Reading a nanobody's interface with a ParA protein

The target is a putative ParA protein from Alphaproteobacteria, possibly just one domain of it. Its binding site runs along a strand, E59 to T63, flanked by helical residues: T46, F49 and R50 in one group, and G71, A72, D75 and R79 in another.

Target sequence: MASVLVVATSKGGTGKTTIAASLAAYWRSDGKRVAMLDTDPNQAATRWFRKGSSYDNVEAQATSDEHAIIGAVQDLSERADIVIVDTAGFGNQSMIYAVGIADLVLIPVMADEASLFEASKMKKVIQSASALTRREIAFRTVLNRVKRATVVRHTERQLEALGLNPVDARIGDRAVFQEASYHGSSPQELAPKATASMEIRRLARELEPALLKT

Starting nanobody: QVQLQESGGGLVQPGGSLRLSCAASGFTISSRTMGWFRQAPGKEREFVAASYGLDGSTNYADSVKGRFTISTDNAKNTVYLQMNSLNSGDTAVYYCAAALVEIIGRPVEREFRYWGQGTQVTVSS

The two are predicted to dock like this:
């Protein structure tokens, strides 16, 4: 039975699709069976996966219909080790349904005040979903598009103080992510030894205890 | 209650044309992948064509490219397969299929949740 990773944010432009696609490529290269559901009406993951053949070995589906999400995840779970769900923004019922079935929610956060506020709102959504489903829904935050080291340490302290469960991994503002998006590829494929690929690998390894029961 | 009903099959001469229809009920065909598959006697069911509901793109098996065209009419909730330049290799039962949602990439049979009962196409002189 597959584990479900939901990549969620309440704010557009936080890099959720980049992280979701990069994790999919990493786990696939690590021998995992990976599936992906794109629930974002912008279809960014859909367009990314269709640009070439790099994701042909990741089973991917798309829907903006919140009533189809649970059934689609169940269907994908029959053939995968990990199902990654790329969600729409805050206030969308699709996101609430996705969070409700998650084994882990990953929240990308940029190092700015607006992103911290929006991550706190996502925590409240996750807490409400936990109460409704009568289970604890685990979540972690990850700093994305990091540029300055001094801002990173301050932001990490803020995430901890807000109870937002930051991971140690950080994702830098790297040109290879833009190149990967343009070609429908991944950092792992384009530059496997580059810093961007090591950052994704560290992130993936940090998430695995919650997703892979070993 | 979900149903797919094919129609338009029959006997046709080599080089001829035929148009299949698939009427869907219990769901809308927009925003999901619709497909046609076929099964010749003694062979496995094979992919023919797909229509992607989200962007209107299509995908075809190599054996039918340039001869077959899949299309949709969302107002009638109907999928079509126009088959031109038919040959004996096209003789099969043709099945309409619907995915639960949109398939990203080349569709495979196991990704389709709903299936019609099929319509026979026979190409014979």
């Amino acid at each position: 039975m597959a584990s479900v990773l939901v990549v969620a944010t309440s704010k557009g432009g936080t890099g959720k699709t980049t992280i979701a696609a990069s994790l999919a490529a990493y786990w696939r290269s690590d021998g995992k069976r990976v599936a992906m559901l794109d629930t974002d009406p912008n279809q960014a993951a859909t367009r990314w996966f269709r640009k070439g053949s790099s994701y042909d070995n990741v089973e991917a589906q798309a829907t903006s219909d919140e009533h189809a999400i649970i059934g689609a995840v169940q269907d994908l779970s029959e053939r995968a080790d990990i199902v990654i769900v790329d969600t729409a923004g805050f206030g969308n019922q699709s996101m609430i349904y996705a969070v409700g079935i998650a084994d882990l929610v990953l929240i990308p956060v940029m190092a700015d005040e607006a992103s911290l506020f929006e991550a706190s709102k996502m925590k409240k959504v996750i807490q409400s979903a936990s109460a409704l489903t009568r289970r604890e829904i685990a979540f972690r935050t990850v700093l994305n598009r990091v540029k300055r080291a001094t801002v990173v340490r301050h932001t990490e302290r803020q995430l901890e103080a807000l109870g937002l469960n930051p991971v140690d991994a950080r994702i830098g503002d790297r040109a290879v992510f833009q190149e990967a998006s343009y070609h429908g590829s991944s950092p792992q494929e384009l530059a496997p030894k580059a810093t961007a690929s090591m950052e994704i690998r560290r992130l993936a390894r940090e998430l695995e205890p919650a997703l892979l029961k070993t | 209650q979900v149903q797919l009903q094919e129609s338009g099959g029959g006997l046709v001469q080599p080089g001829g044309s035929l148009r299949l229809s698939c009427a869907a009920s219990g769901f809308t065909i927009s925003s999901r992948t619709m497909g046609w598959f076929r099964q010749a006697p003694g062979k496995e069911r094979e992919f023919v064509a797909a229509s992607y509901g989200l962007d209107g793109s299509t995908n075809y098996a190599d054996s039918v490219k340039g001869r077959f065209t899949i299309s949709t009419d969302n107002a009638k909730n109907t999928v079509y397969l126009q088959m031109n330049s038919l040959n004996s290799g096209d003789t099969a039962v043709y099945y309409c299929a619907a995915a639960l949602v949109e398939i990203i990439g080349r569709p495979v049979e196991r990704e389709f949740r709903y299936w019609g009962q099929g319509t026979q196409v026979t190409v014979s002189s």

Numbering is sequential along each chain, with no antibody scheme applied. The structures and binding effects described here are computed predictions, not measurements.

At the start, the binder's CDR3 loop lays V101, E102 and I104 along the target strand, with backbone hydrogen bonds from the latter two. Its CDR2 loop supplies D55 for a salt bridge with target R50. Each round makes replacements in the binder's working design, the best so far, and is compared with it.

Round 1. What follows from D55S in CDR2, with L100W and V101Y in CDR3?

Prediction: Binding is greatly diminished, and no reliable pose emerges. Binder L100 had rested on target G71, and V101 on target Q61, A62, T63 and A72. Large rings may crowd that surface, but the salt bridge to target R50 is also removed, so the cause is unclear.

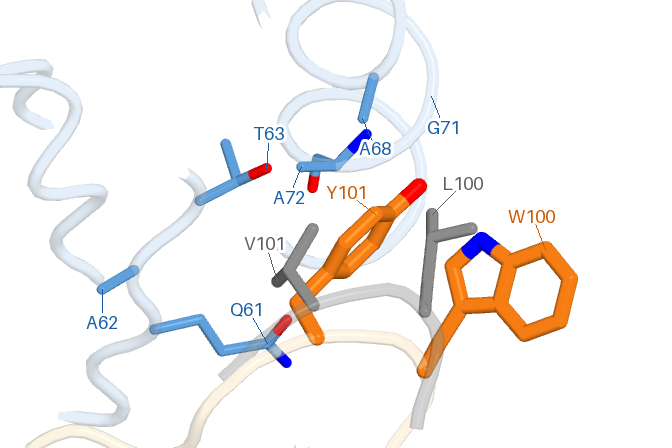
V101Y and L100W near target Q61, A62, G71 and A72, with old side chains gray, new ones orange and target residues blue. Throughout, dashed lines are the polar contacts of just the one model drawn; only those that persist from model to model count as bonds in the text.

Round 2. How do Y52H and L54W in CDR2 fare alongside V101A?

Prediction: The variant ranks far lower and has no dependable pose. Binder Y52 had grazed target R50, and L54 lay against target Q43. Alanine offers the strand less surface than valine, though either CDR2 replacement could matter too.

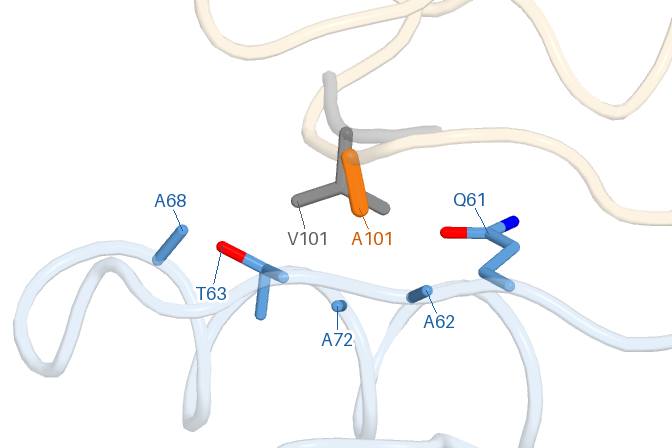
V101A beside target Q61, A62, T63 and A72.

Round 3. What about I103T, I104V and R110F, all in CDR3?

Prediction: The set is neutral and is not kept. Binder T103 preserves the backbone hydrogen bond to target R50. The smaller V104 loses target F49 and A62 but stays bonded to A60, while F110 lies on target R79 without arginine's like charge. Backbone bonds can survive a side-chain swap, which may explain the tolerance.

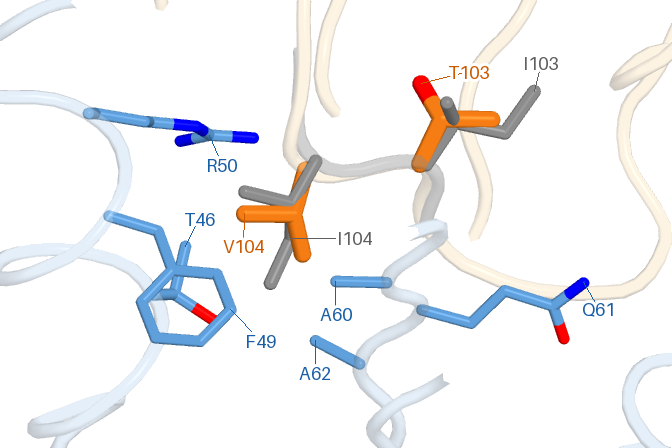
I104V and I103T with target T46, R50, A60 and Q61.

Round 4. Do I104H, R110Y and E111R in CDR3 shift the ranking?

Prediction: It hardly moves, so the working design stands. Binder H104 keeps isoleucine's contacts and adds a hydrogen bond to target D38. Binder Y110 and R111 leave their like-charged neighbours, target R79 and E59, and bond to the target backbone around D56. Binder V101 loses target A72, however, and the new bonds bring no net gain.

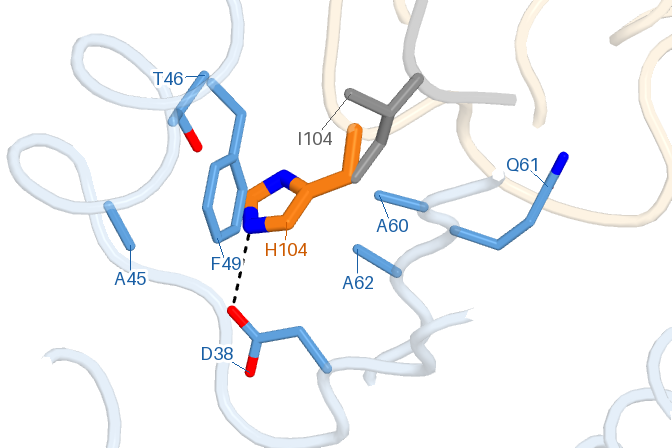
I104H among target D38, T46, F49 and A60.

Round 5. What does D55Q do alone in CDR2?

Prediction: It is harmless but no improvement, and is dropped. The salt bridge to target R50 becomes a hydrogen bond, with packing against R50 and T46. A neutral polar partner seems sufficient here.

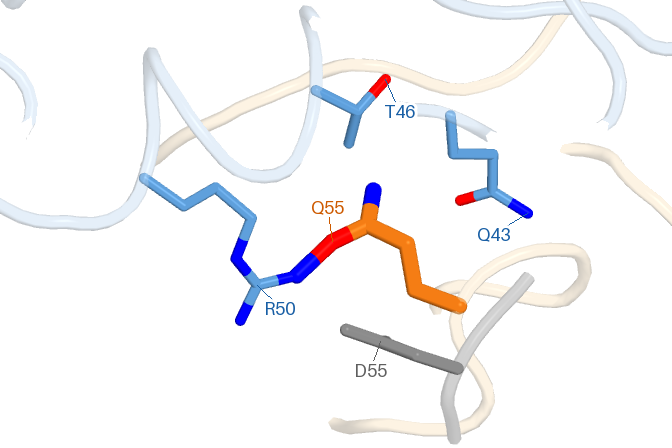
D55Q near target Q43, T46 and R50.

Round 6. Where do L100D, V101S and E111R take CDR3?

Prediction: They are strongly deleterious, leaving the pose unresolved. Binder R111 was tolerated in round 4, so suspicion falls on positions 100 and 101. Polar side chains there probably cover target G71 and A72 poorly.

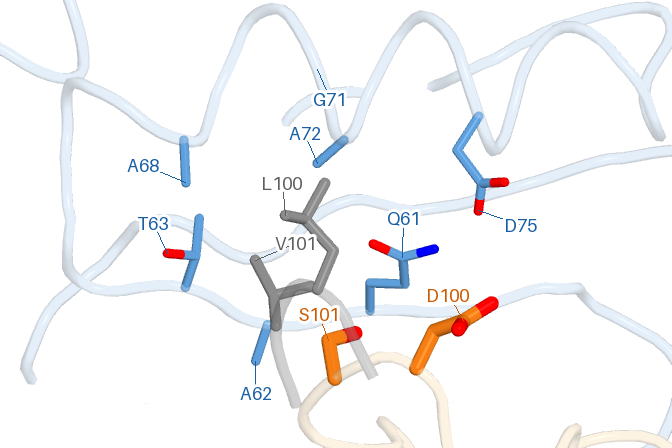
V101S and L100D near target Q61, G71, A72 and D75.

Round 7. How does V101I fare with Y52N and L54Q in CDR2?

Prediction: The trio is expected to hurt badly, and the model finds no convincing placement. Isoleucine adds just one carbon against the target strand, but the binder's side chains facing target R50 and Q43 also change. Their effects cannot be separated.

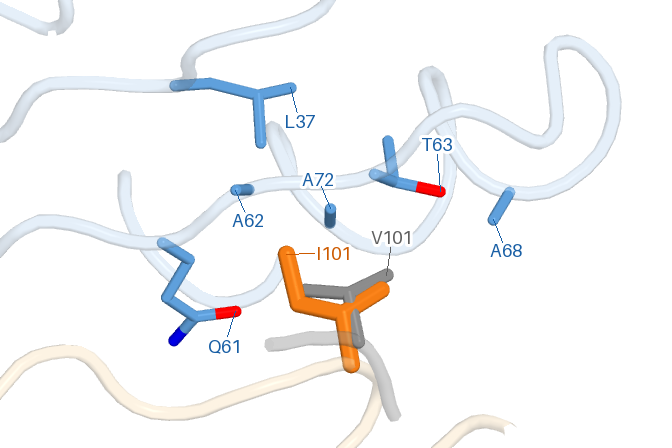
V101I with target Q61, A62, T63 and A72.

Round 8. What comes of D55H in CDR2, plus E102I and R110K in CDR3?

Prediction: This variant ranks lower, with an uncertain pose. Histidine gives up the negative charge facing target R50, and isoleucine puts a branched, nonpolar group beside target A62. Lysine retains the charge near target R79. The contacts single out no cause.

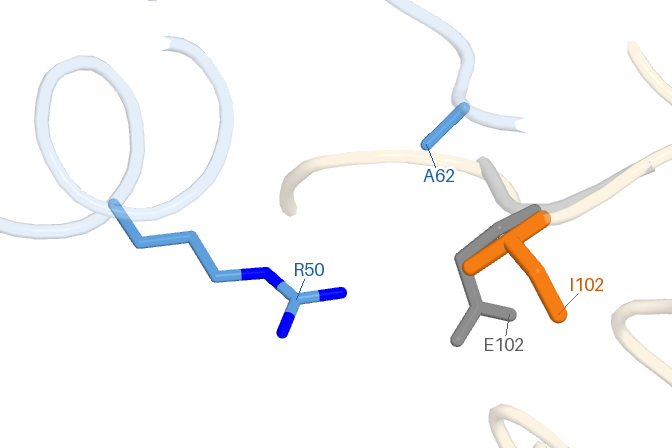
E102I beside target R50 and A62.

Round 9. What happens with L54F in CDR2 and I103D and I104Y in CDR3?

Prediction: They are very harmful, and no trustworthy pose remains. Binder I104 had nestled between the target strand and the helix bearing T46 and F49. Valine and histidine fit there, but tyrosine may be too long. The new ring at 54 or charge at 103 could also contribute.

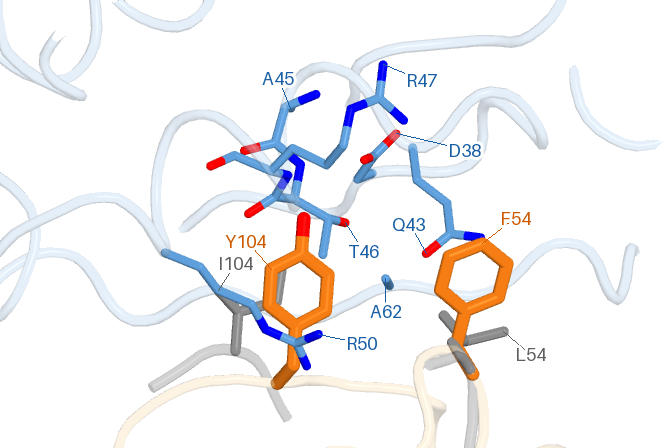
I104Y and L54F, overlaid on the earlier pose, near target Q43, T46, R50 and A62.

Round 10. How does CDR3 respond to L100V, V101I and E111S?

Prediction: Binding is sharply diminished, with no settled pose. Serine removes a like charge near target E59, which seems an unlikely liability. The shapes of binder residues 100 and 101 against target G71 and A72 may matter as much as their nonpolar character.

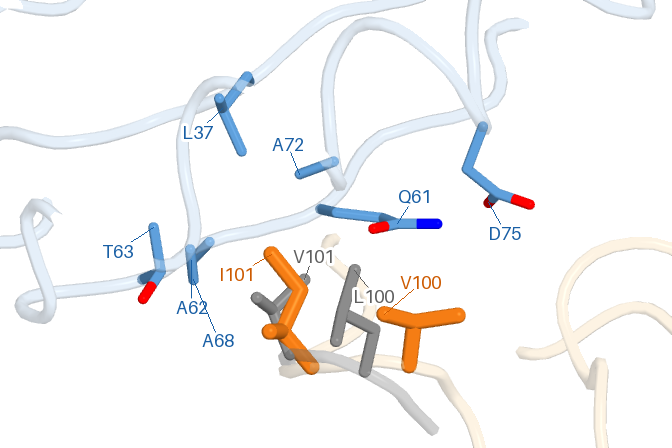
V101I and L100V near target Q61, A62, A72 and D75.

Round 11. What is the effect of E102H, R110K and E111S in CDR3?

Prediction: They boost binding, and all enter the working design. Binder H102 keeps the backbone pairing with target A62, and K110 rests on target R79. Binder S111 hydrogen bonds to target E59, where glutamate had faced a like charge. That relief is plausibly useful, though not isolated. Target R50 also trades its bond with binder I103 for one with S57.

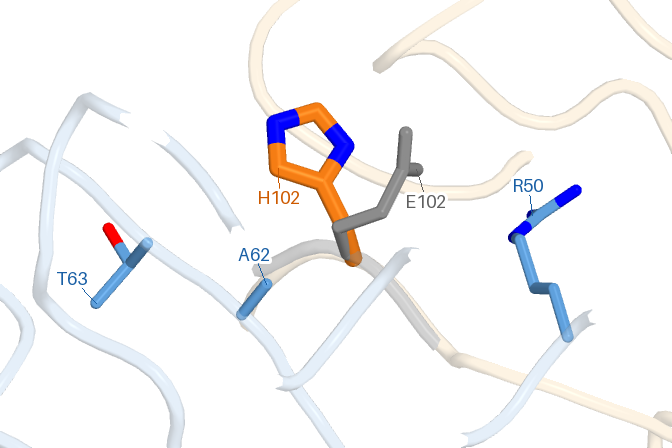
E102H with target R50, A62 and T63.

Round 12. What if K110R alone restores the original CDR3 arginine?

Prediction: It is beneficial and is carried forward. Packing on target R79 gives way to a hydrogen bond from the binder's backbone. Binder R106 gains a salt bridge with target D56, L100 moves from target G71 to D75, and L54 reaches target P41. The benefit may come from this wider resettling, since the charge is unchanged.

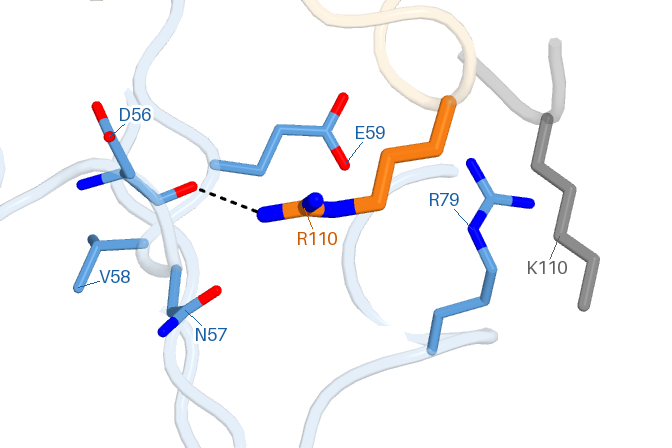
K110R near target D56, E59 and R79.

Round 13. How do Y52K and D55N in CDR2 combine with S111Q in CDR3?

Prediction: They are expected to hurt. Binder Y52 and D55 had both engaged target R50, whereas K52 finds no lasting partner and N55 only brushes it. Binder Q111 bonds to target E59 in place of serine's backbone bond to Q61, and binder R106 loses its salt bridge. A looser hold on target R50 is one likely cause.

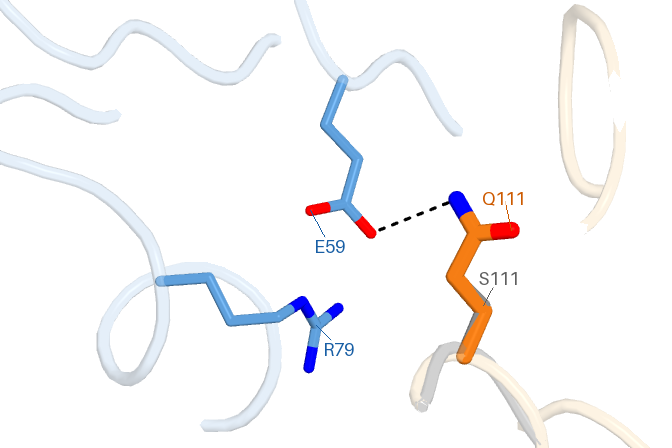
S111Q near target E59 and R79, with the old binder overlaid on the new pose.

Round 14. What do V101H, R106H and S111Y bring to CDR3?

Prediction: The result is neutral, and none is retained. Binder H101 keeps the backbone bond to target Q61 and shifts its packing to A72, so valine is not the only residue that fits. Binder H106 replaces the salt bridge with hydrogen bonds around target R50, G52 and D56, while Y111 settles on target E59.

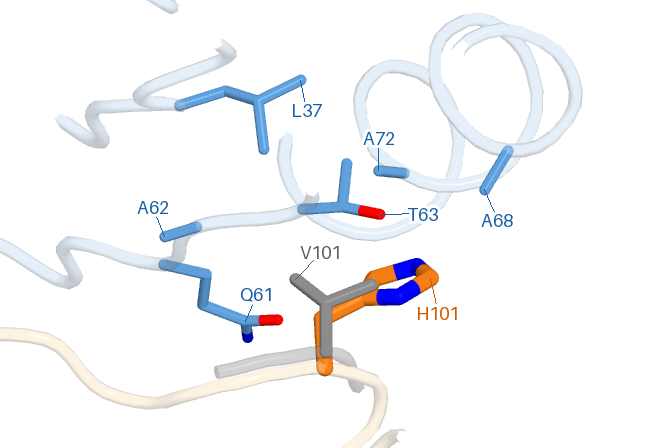
V101H beside target Q61, A62, T63 and A72.

Round 15. Does R106K matter on its own in CDR3?

Prediction: The ranking stays about level, and arginine remains. Lysine touches target D56 without forming the salt bridge, which suggests that this bridge contributes little.

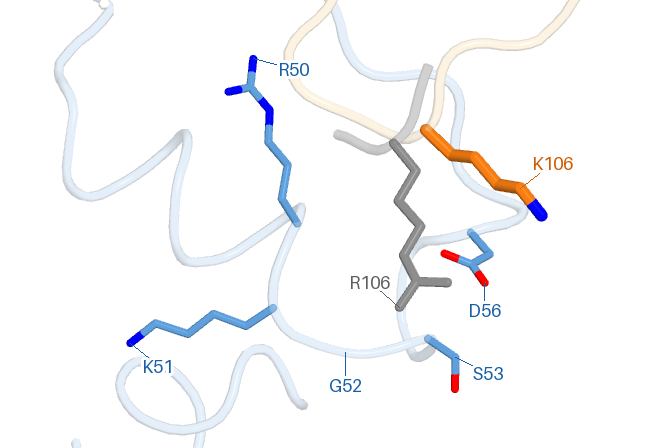
R106K near target R50, G52 and D56.

Round 16. What does R113E do on its own in CDR3?

Prediction: It is severely deleterious, and no credible pose is found. In the working design, binder R113 forms salt bridges with target E59 and D75, despite the nearby positive R79. Reversing its charge probably turns those attractions into repulsion.

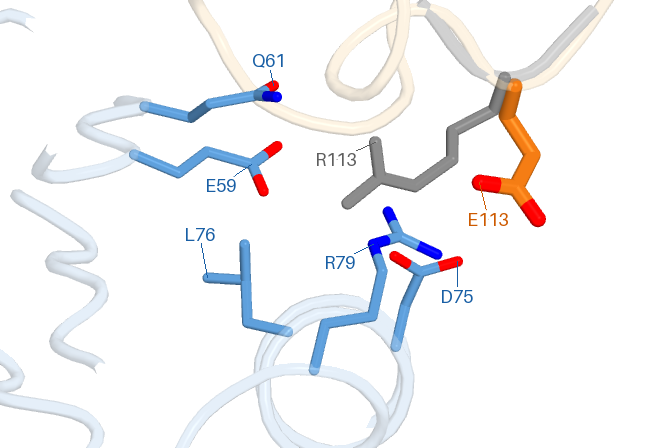
R113E, overlaid on the earlier pose, among target E59, D75 and R79.

Round 17. How does CDR3 fare with I104V, R110P and R113K?

Prediction: The combination is helpful and is adopted. Binder V104 stays bonded to target A60, exchanging packing on F49 and A62 for T46 and R50. Binder P110 lies on target R79 without a competing charge and may stiffen the loop. Binder K113 keeps the salt bridge to target D75, though not to E59. Several other contacts disappear, and no single replacement can be credited.

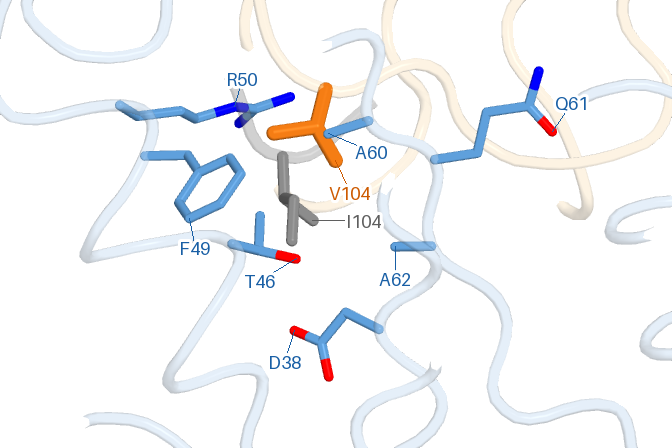
I104V with target T46, R50, A60 and Q61.

This design is the best overall, carrying E102H, I104V, R110P, E111S and R113K. It ranks far higher than the start, although its modelled interface is only moderately certain.

Final nanobody: QVQLQESGGGLVQPGGSLRLSCAASGFTISSRTMGWFRQAPGKEREFVAASYGLDGSTNYADSVKGRFTISTDNAKNTVYLQMNSLNSGDTAVYYCAAALVHIVGRPVEPSFKYWGQGTQVTVSS

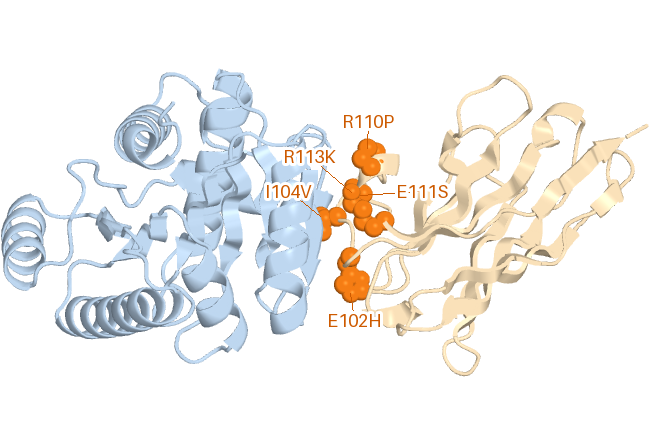
The final complex, with the target pale blue, the binder pale orange and side chains differing from the start as orange spheres.

The predictions favor a CDR3 that pairs its backbone with target A60 and A62 through binder positions 104 and 102. Valine, isoleucine or histidine suits 104, and histidine or glutamate suits 102. Leucine at 100 and valine at 101 are the safest choices beside them: most variants altering these positions rank far lower, though always with several replacements, and one with H101 holds level.

Around that core, the predictions favor a positive side chain at binder 113 facing target D75, and a small hydrogen-bonding one at 111 facing target E59. Target R50 is well served by aspartate or glutamine at binder 55, with serine at 57. Binder 110 accepts varied residues near target R79, with proline in the best design, and 106 is also permissive.

The clearest thing to avoid is a negative charge at binder 113. With less certainty, the predictions also discourage tyrosine at 104, replacing the binder's Y52 or L54, and putting small polar side chains at 100 and 101 together.